Q: The target is a HECT domain-containing protein from Acanthomorphata, possibly a single domain of it: MPPDVLHGVIRQKTPTAKAVKELLMFPLNMSPLQTTVARYLKRYLGEVDMCKLQLFLRFCTGSNLIEEKIEVEFIETSEFQRRPQSHTCSSILKLPLCYHNYPELRSDFNSILTSSVWVMDII

The starting minibinder is: SIELSIINMIKENFKKVKNGSKKEIREAHEKVAEALKIFAKYASDKRITEKIKKGLRKFYNKMNEKDKKLMRKVLMEGFNMLQQ

Predicted structure:
């Protein structure tokens, strides 16, 4: 197998934090709050292992491979309904704004990615 | 049987996502979410869950790559609706 083909296959199957962060498409004119929450998300992706990166990609796009850009939309939620959402057919990540600190975002993503595993395992 | 009901509900609504109008596609996603809700009620019953997985994998494994990608998106979209 030629080296450049092998390199491409490895990149598609084993995402890195840098590669996943490069897929994120943020709005051009972000508020200070949106900028803060975006920073929390990037920190999360930099801290988690490859397994969590693959779960994140499947949550956002339906695929655990580096393929599609992920459009980030910020949403207003109540504290009760604060959870990340996605529309996988459009590759949109809907990100709540009401995070008071990074651990809150980390907890929400750990929760939603863990709870999605059973659906990911159906096929 | 409940297994066949869940399998067929997901299969038929996947076909509507592929071939439906905008309204039919939205309704199909809602019905996949409902099928997943019912499926989740049987999560502790390995006989039921493995039968459902086997049936859906047979459907999935026959698909071309475009349809396989869509099926993964449809299942995750349904999951996201349940979380709301």
């Amino acid at each position: 197998m030629p080296p450049d083909v092998l390199h491409g296959v490895i990149r598609q199957k084993t995402p890195t934090a840098k590669a996943v962060k490069e897929l994120l498409m943020f709005p051009l004119n972000m508020s200070p709050l949106q900028t803060t929450v975006a920073r929390y998300l990037k920190r999360y992706l930099g801290e988690v292992d490859m397994c969590k990166l693959q779960l994140f990609l499947r949550f956002c796009t339906g695929s655990n491979l580096i393929e599609e850009k992920i459009e980030v939309e910020f949403i207003e939620t109540s504290e009760f309904q604060r959870r990340p959402q996605s529309h996988t057919c459009s590759s949109i990540l809907k990100l709540p704004l009401c995070y008071h600190n990074y651990p809150e975002l980390r907890s929400d993503f750990n929760s939603i990615l863990t709870s999605s595993v059973w659906v990911m395992d159906i096929i | 049987s409940i297994e066949l009901s869940i399998i067929n509900m997901i299969k038929e609504n996947f076909k509507k996502v592929k071939n439906g109008s905008k309204k039919e596609i939205r309704e199909a996603h809602e019905k996949v979410a409902e099928a997943l809700k019912i499926f989740a009620k049987y999560a502790s019953d390995k006989r039921i869950t493995e039968k459902i997985k086997k049936g859906l994998r047979k459907f999935y494994n026959k698909m071309n790559e475009k349809d396989k990608k869509l099926m993964r998106k449809v299942l995750m979209e349904g999951f996201n609706m349940l979380q709301q």

A: All the structures and effects on binding discussed here come from a prediction model, not from laboratory measurements.

Q: The first step makes the replacements R57Y, L75N and Q84S in the binder. What happens?

A: The variant is expected to be a weaker binder, so the starting design remains the parent sequence. On helix 3, R57 hydrogen-bonds to the backbone of the target's D121 and I122, whereas tyrosine keeps only the contact with target I123. On helix 4, L75 rests against I123, which the polar asparagine merely grazes. Position 84 hardly engages the target either way. A looser hold on the target's C-terminal end is a plausible cause.

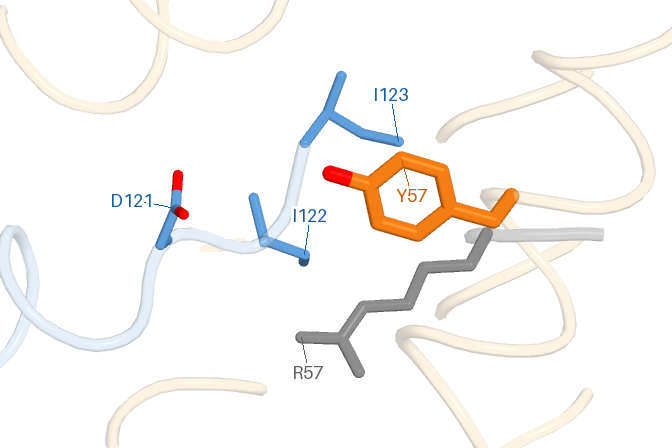
R57Y beside target D121, I122 and I123, with the old side chain in gray, the new one in orange and target residues in blue. The close-ups each come from a single predicted structure, whose polar contacts are dashed; only those that persist from model to model count as bonds in the text.

Q: What about L36Y, M76Q and E77D?

A: This is expected to be a far weaker binder and is set aside. M76, on helix 4, nestles among the target's F59, T88, V119 and M120. Glutamine loses the last two and reaches toward R58 and G62, perhaps because its amide suits that greasy patch poorly. The shorter D77 still hydrogen-bonds to target T88 but loses H87. On helix 2, Y36 trades leucine's contact with target W118 for V119 and I122.

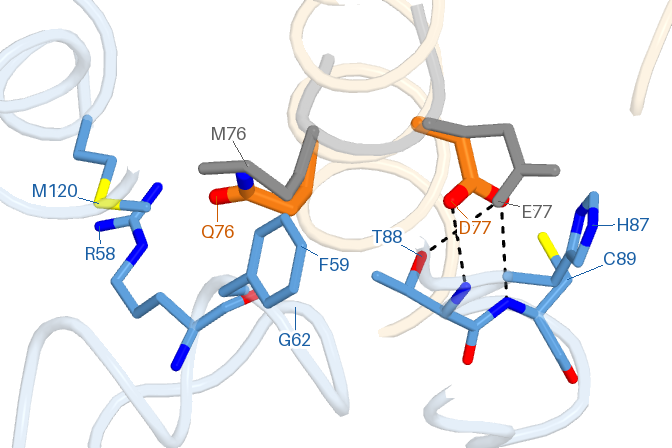
M76Q and E77D with target R58, F59, G62, H87, T88, C89 and M120.

Q: How do A40W, K73L and M76V fare?

A: A much weaker binder is expected, with no reliable placement on the target. In the parent sequence, K73 on helix 4 forms a salt bridge with target E68 and hydrogen-bonds to S91 and the backbone of T61 and T88. A leucine side chain can do none of this. Valine also shortens the reach of position 76, and tryptophan adds bulk where A40 meets target W118. Any of these could be responsible.

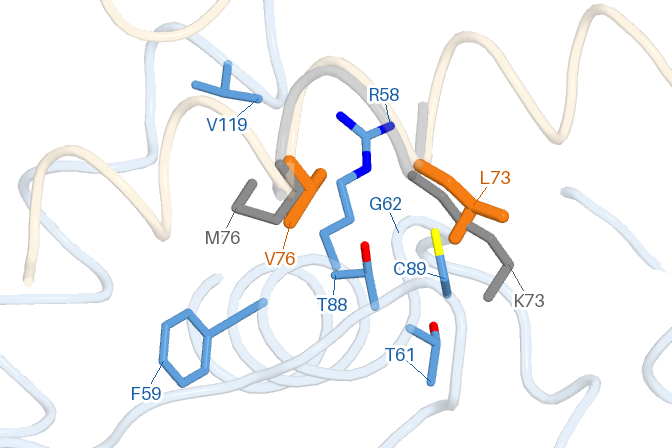
K73L and M76V with target R58, F59, T61, G62, T88, C89 and V119.

Q: And K53D, Y60N and L75H?

A: These too are expected to give a far weaker binder, whose position is uncertain. K53 on helix 3 lies against target I122, while Y60 and L75 meet I123. Charged or polar replacements probably strip away the nonpolar cover these isoleucines need.

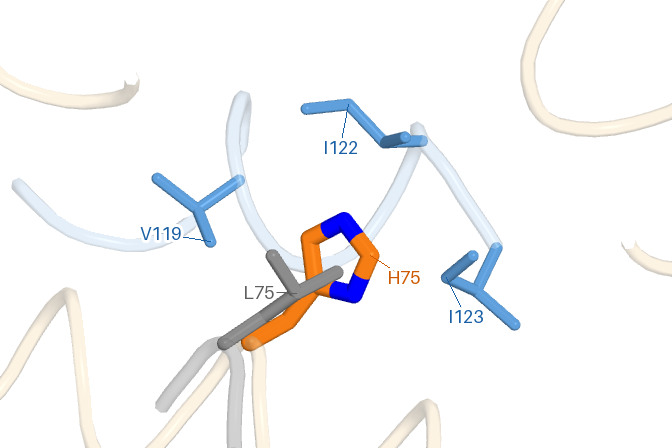
L75H near target V119, I122 and I123.

Q: What comes of F39Y, A43L and E77T?

A: The result is expected to be a stronger binder, and it becomes the parent sequence. The loop residue A43 has no lasting target contact, but leucine reaches the target's W118, which binder L82 now touches as well. Y39, on helix 2, keeps phenylalanine's contacts with W118 and I122. T77 gives up glutamate's bonds to target H87 and T88 for one to the backbone of C89, and binder K53 gains a salt bridge with target D121. Fuller enclosure of the tryptophan may help, though no replacement is tested alone.

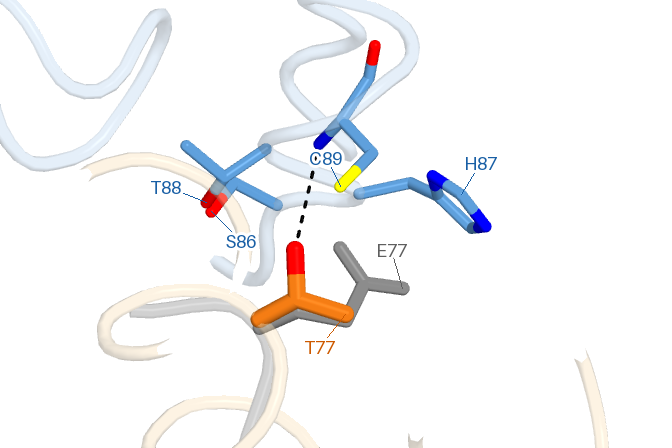
E77T beside target S86, H87, T88 and C89.

Q: Next come K73F, L75T and F79I. What is the prediction?

A: The variant is expected to be a much weaker binder, and the model cannot place it with confidence. All three sit on helix 4. Phenylalanine removes K73's charge and side-chain hydrogen bonds, and threonine offers target I122 and I123 less nonpolar surface than L75. Isoleucine lacks the broad ring that F79 spreads across target S115, S116, W118 and V119.

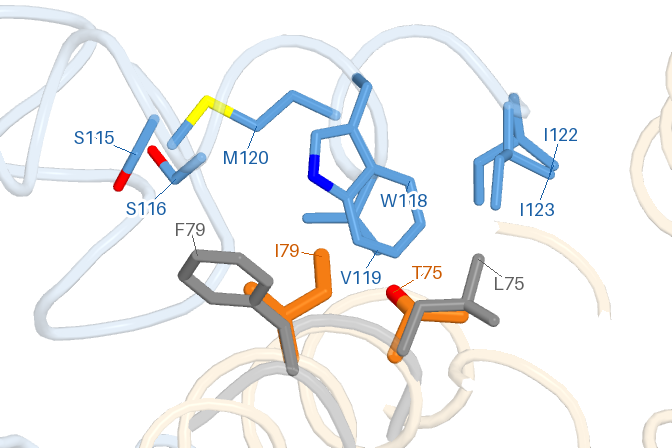
F79I and L75T, with the variant laid onto the earlier design's pose, near target S115, S116, W118, V119, M120, I122 and I123.

Q: What do R72F, F79L and L82F do?

A: They are expected to make a far weaker binder, so the parent sequence stands. R72, on helix 4, hydrogen-bonds to the backbone of target G62, while phenylalanine instead leans on M120 and I123. L79 loses target S115, and F82 touches W118 just as leucine does. The new nonpolar contacts apparently fail to make up for the lost bond, the smaller residue at 79, or both.

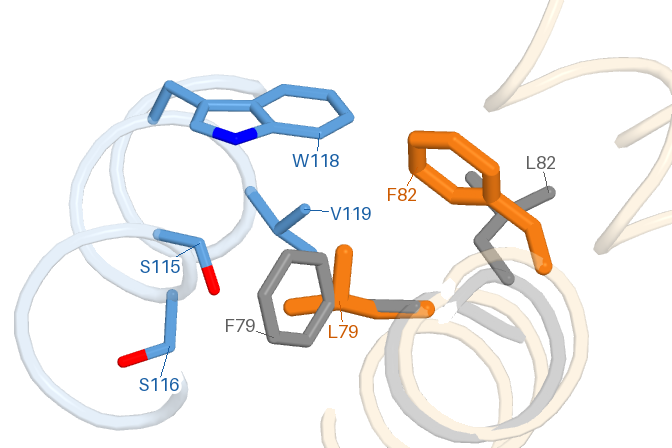
F79L and L82F, with the old binder laid onto the new pose, near target S115, S116, W118 and V119.

Q: How does the design respond to Y39D, L56V and Y60L?

A: It is expected to be a far weaker binder, and no dependable complex emerges. Y39 covers target W118 and I122, and on helix 3, L56 meets I122 and Y60 meets I123. Each replacement is smaller, and aspartate brings a charge to a hydrophobic surface, so the fit likely suffers.

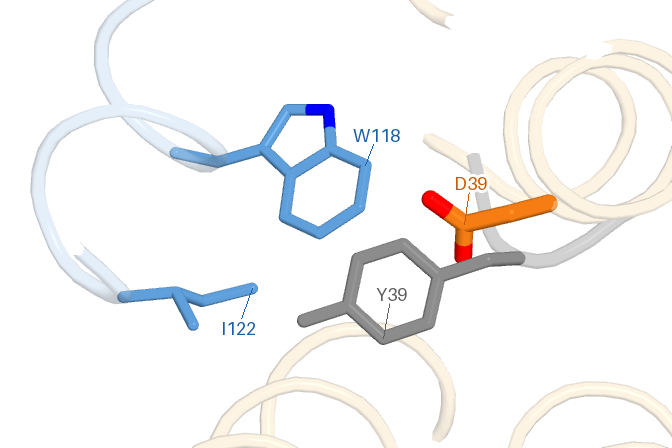
Y39D beside target W118 and I122.

Q: What about F79K by itself?

A: That one replacement is expected to make a much weaker binder, without a trustworthy binding position. Lysine is flexible and charged, and it seems a poor substitute for a flat ring lying against the target helix around W118 and V119. Here the loss can be assigned to position 79.

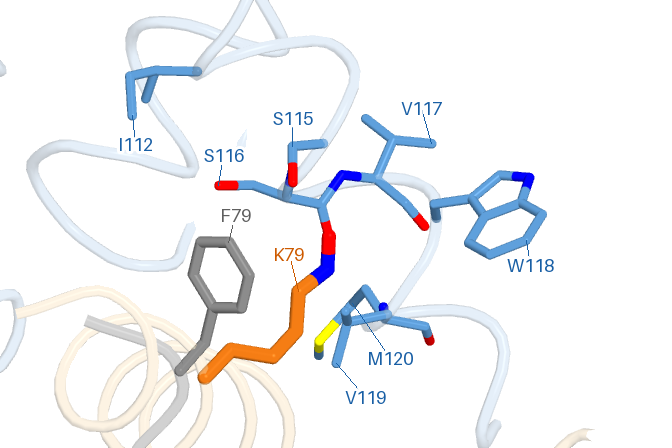
F79K with target I112, S115, S116, V117, W118, V119 and M120.

Q: And A40K by itself?

A: A stronger binder is expected, and K40 joins the parent sequence. Both residues touch target W118 from helix 2. Lysine's long carbon chain may cover more of the ring, and its charge could interact favorably with the aromatic face, but this is inference. No new partner appears, and binder N80 even loses a hydrogen bond to target T88.

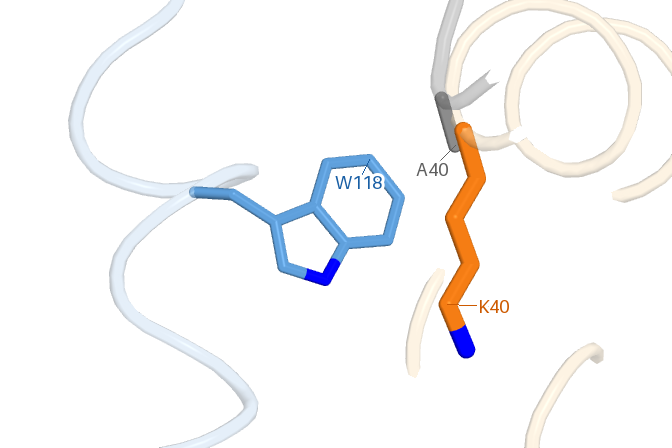
A40K beside target W118.

Q: Where do V74F, L75V and F79D lead?

A: To what is expected to be a far weaker binder, with no convincing placement. V74, on helix 4, only brushes target C89, and valine at 75 has less reach toward I122 and I123. Aspartate puts a charge where F79 contacts target I112, S115, S116, W118 and V119. Given the F79K result, that alone might suffice.

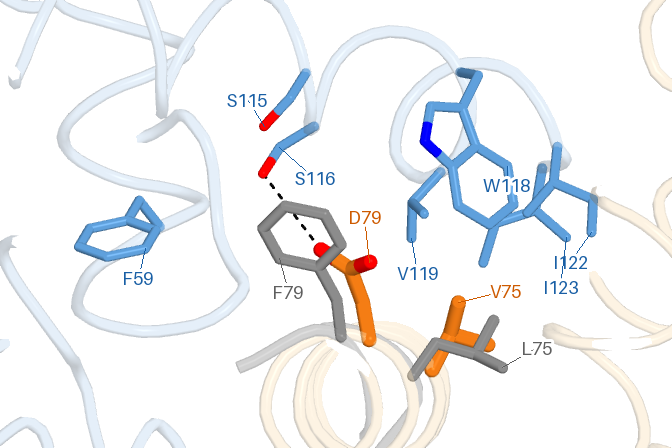
F79D and L75V with target F59, S115, S116, W118, V119, I122 and I123.

Q: What is the effect of V17A, L43M and K66E?

A: This combination is expected to be a stronger binder, and all three are carried into the parent sequence. Methionine keeps leucine's contact with target W118 and might adapt better to the ring. Positions 17, on helix 1, and 66, on helix 4, have no persistent target contact before or after. The contacts do not explain the gain.

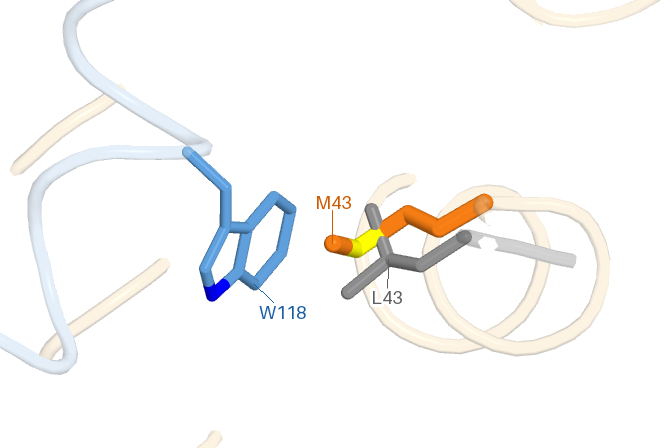
L43M beside target W118.

Q: How does K53R compare?

A: It is expected to be about as strong a binder as the parent sequence, which keeps its lysine. Arginine still lies against target I122 but loses the salt bridge with D121. That bridge therefore seems dispensable, at least when a long, basic side chain remains.

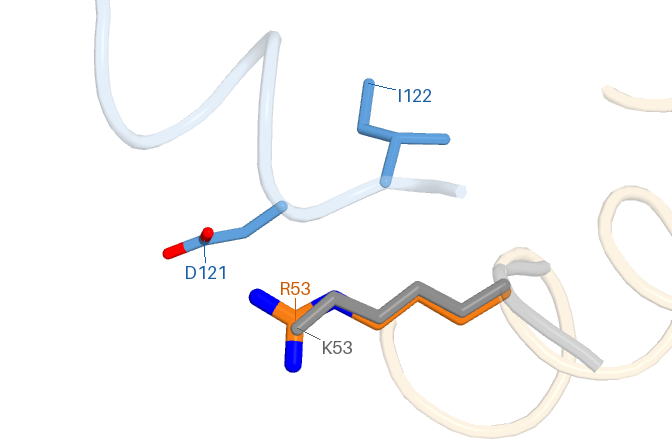
K53R beside target D121 and I122.

Q: What follows from L56G, R57Y and L75Y?

A: The expectation is a much weaker binder that the model cannot position reliably. Glycine removes the side chain that meets target I122 and may destabilize helix 3. Tyrosine at 57 cannot mimic arginine's bonds to the backbone of target D121 and I122, and at 75 it may crowd I123.

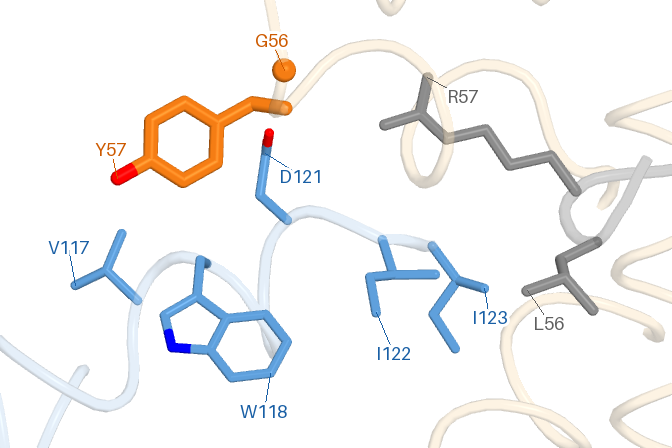
R57Y and L56G, with the variant laid onto the earlier design's pose, near target V117, W118, D121, I122 and I123.

Q: And L56F, K69F and R72N?

A: Together they are expected to yield a far weaker binder. F56 keeps target I122 and adds I123. On helix 4, however, F69 exchanges lysine's salt bridge with target E67 for contact with S63, and N72 touches M120 in place of arginine's bond to the G62 backbone. Losing these polar links to the target's loop may outweigh the added packing.

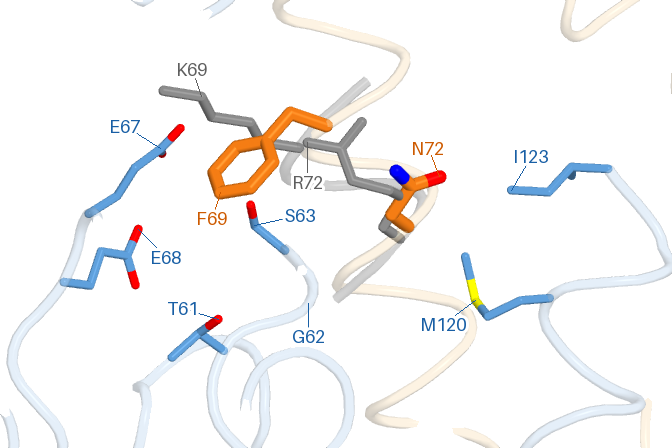
R72N and K69F with target T61, G62, S63, E67, E68, M120 and I123.

Q: What happens with L36Q, R57H and Q83E?

A: This variant is expected to be a much weaker binder, although E83 on helix 4 gains a salt bridge with the target's R83. H57 bonds to the backbone of target I123 instead of D121 and I122. Q36 still touches target W118, but with a more polar side chain. Elsewhere, binder K53 loses its salt bridge and T77 its bond to the target's T88 backbone. The new charge pair evidently does not compensate.

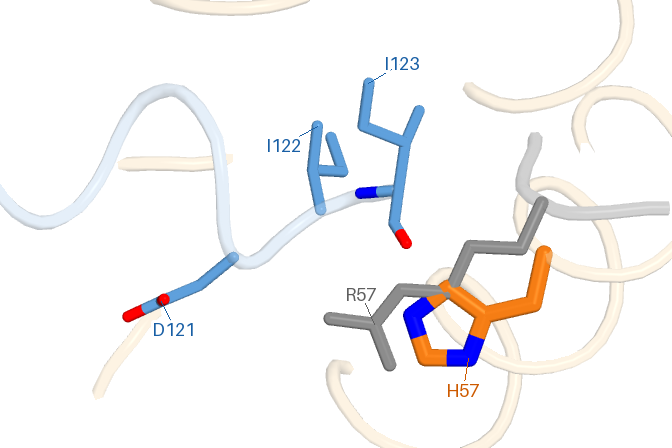
R57H beside target D121, I122 and I123.

Q: What about K53M, L56F and R72D?

A: A far weaker binder is expected, with its placement unresolved, and the parent sequence stays. Methionine cannot pair with target D121, though K53R suggests that bridge matters little. Phenylalanine enlarges the residue against I122. Aspartate replaces the arginine that bonds to target G62 with a short, oppositely charged side chain. Every variant altering R72 fares badly, but none alters it alone.

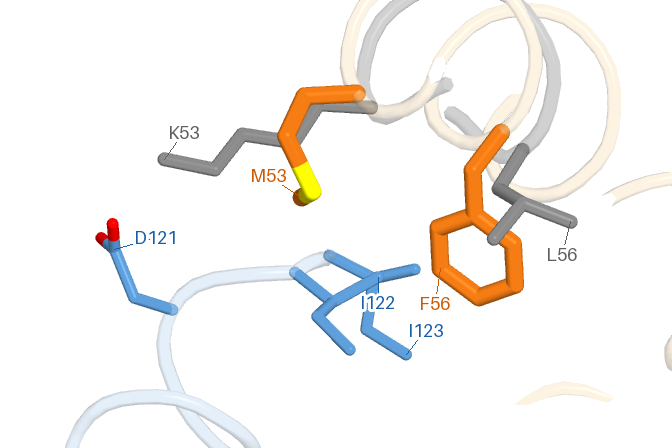
K53M and L56F, with the variant laid onto the earlier design's pose, near target D121, I122 and I123.

Q: Which design is best overall?

A: The one carrying V17A, F39Y, A40K, A43M, K66E and E77T. It has a confidently modelled interface and is expected to be a far stronger binder than the start. Its sequence is: SIELSIINMIKENFKKAKNGSKKEIREAHEKVAEALKIYKKYMSDKRITEKIKKGLRKFYNKMNEEDKKLMRKVLMTGFNMLQQ

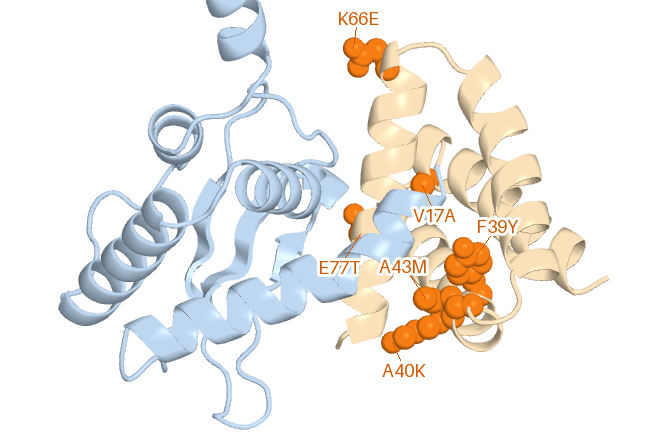
The whole final complex, with the target in pale blue, the binder in pale orange and side chains that differ from the start as orange spheres.

Q: What does this target want from a binder?

A: The predictions favor nonpolar cover for its C-terminal stretch. The binder's L36, Y39, K40, M43 and L82 surround target W118, while L56, Y60 and L75 cover I122 and I123. M76 supplies a long hydrophobic side chain between target F59 and M120, and F79 lays an aromatic ring against the target helix.

They also favor long, basic side chains as polar anchors: binder R57 for the backbone of target D121 and I122, K69 for E67, R72 for G62, and K73 for E68 and nearby backbone. Binder T77 and N80 add hydrogen bonds around target S86 to C89, and position 53 accepts lysine or arginine.

The predictions argue against charge at binder position 79, smaller or polar residues facing the target's isoleucines, and trading the basic anchors for hydrophobic bulk. Only the benefit of K40, the cost of K79 and the neutrality of R53 rest on single replacements; the rest is inferred from contacts and combined changes.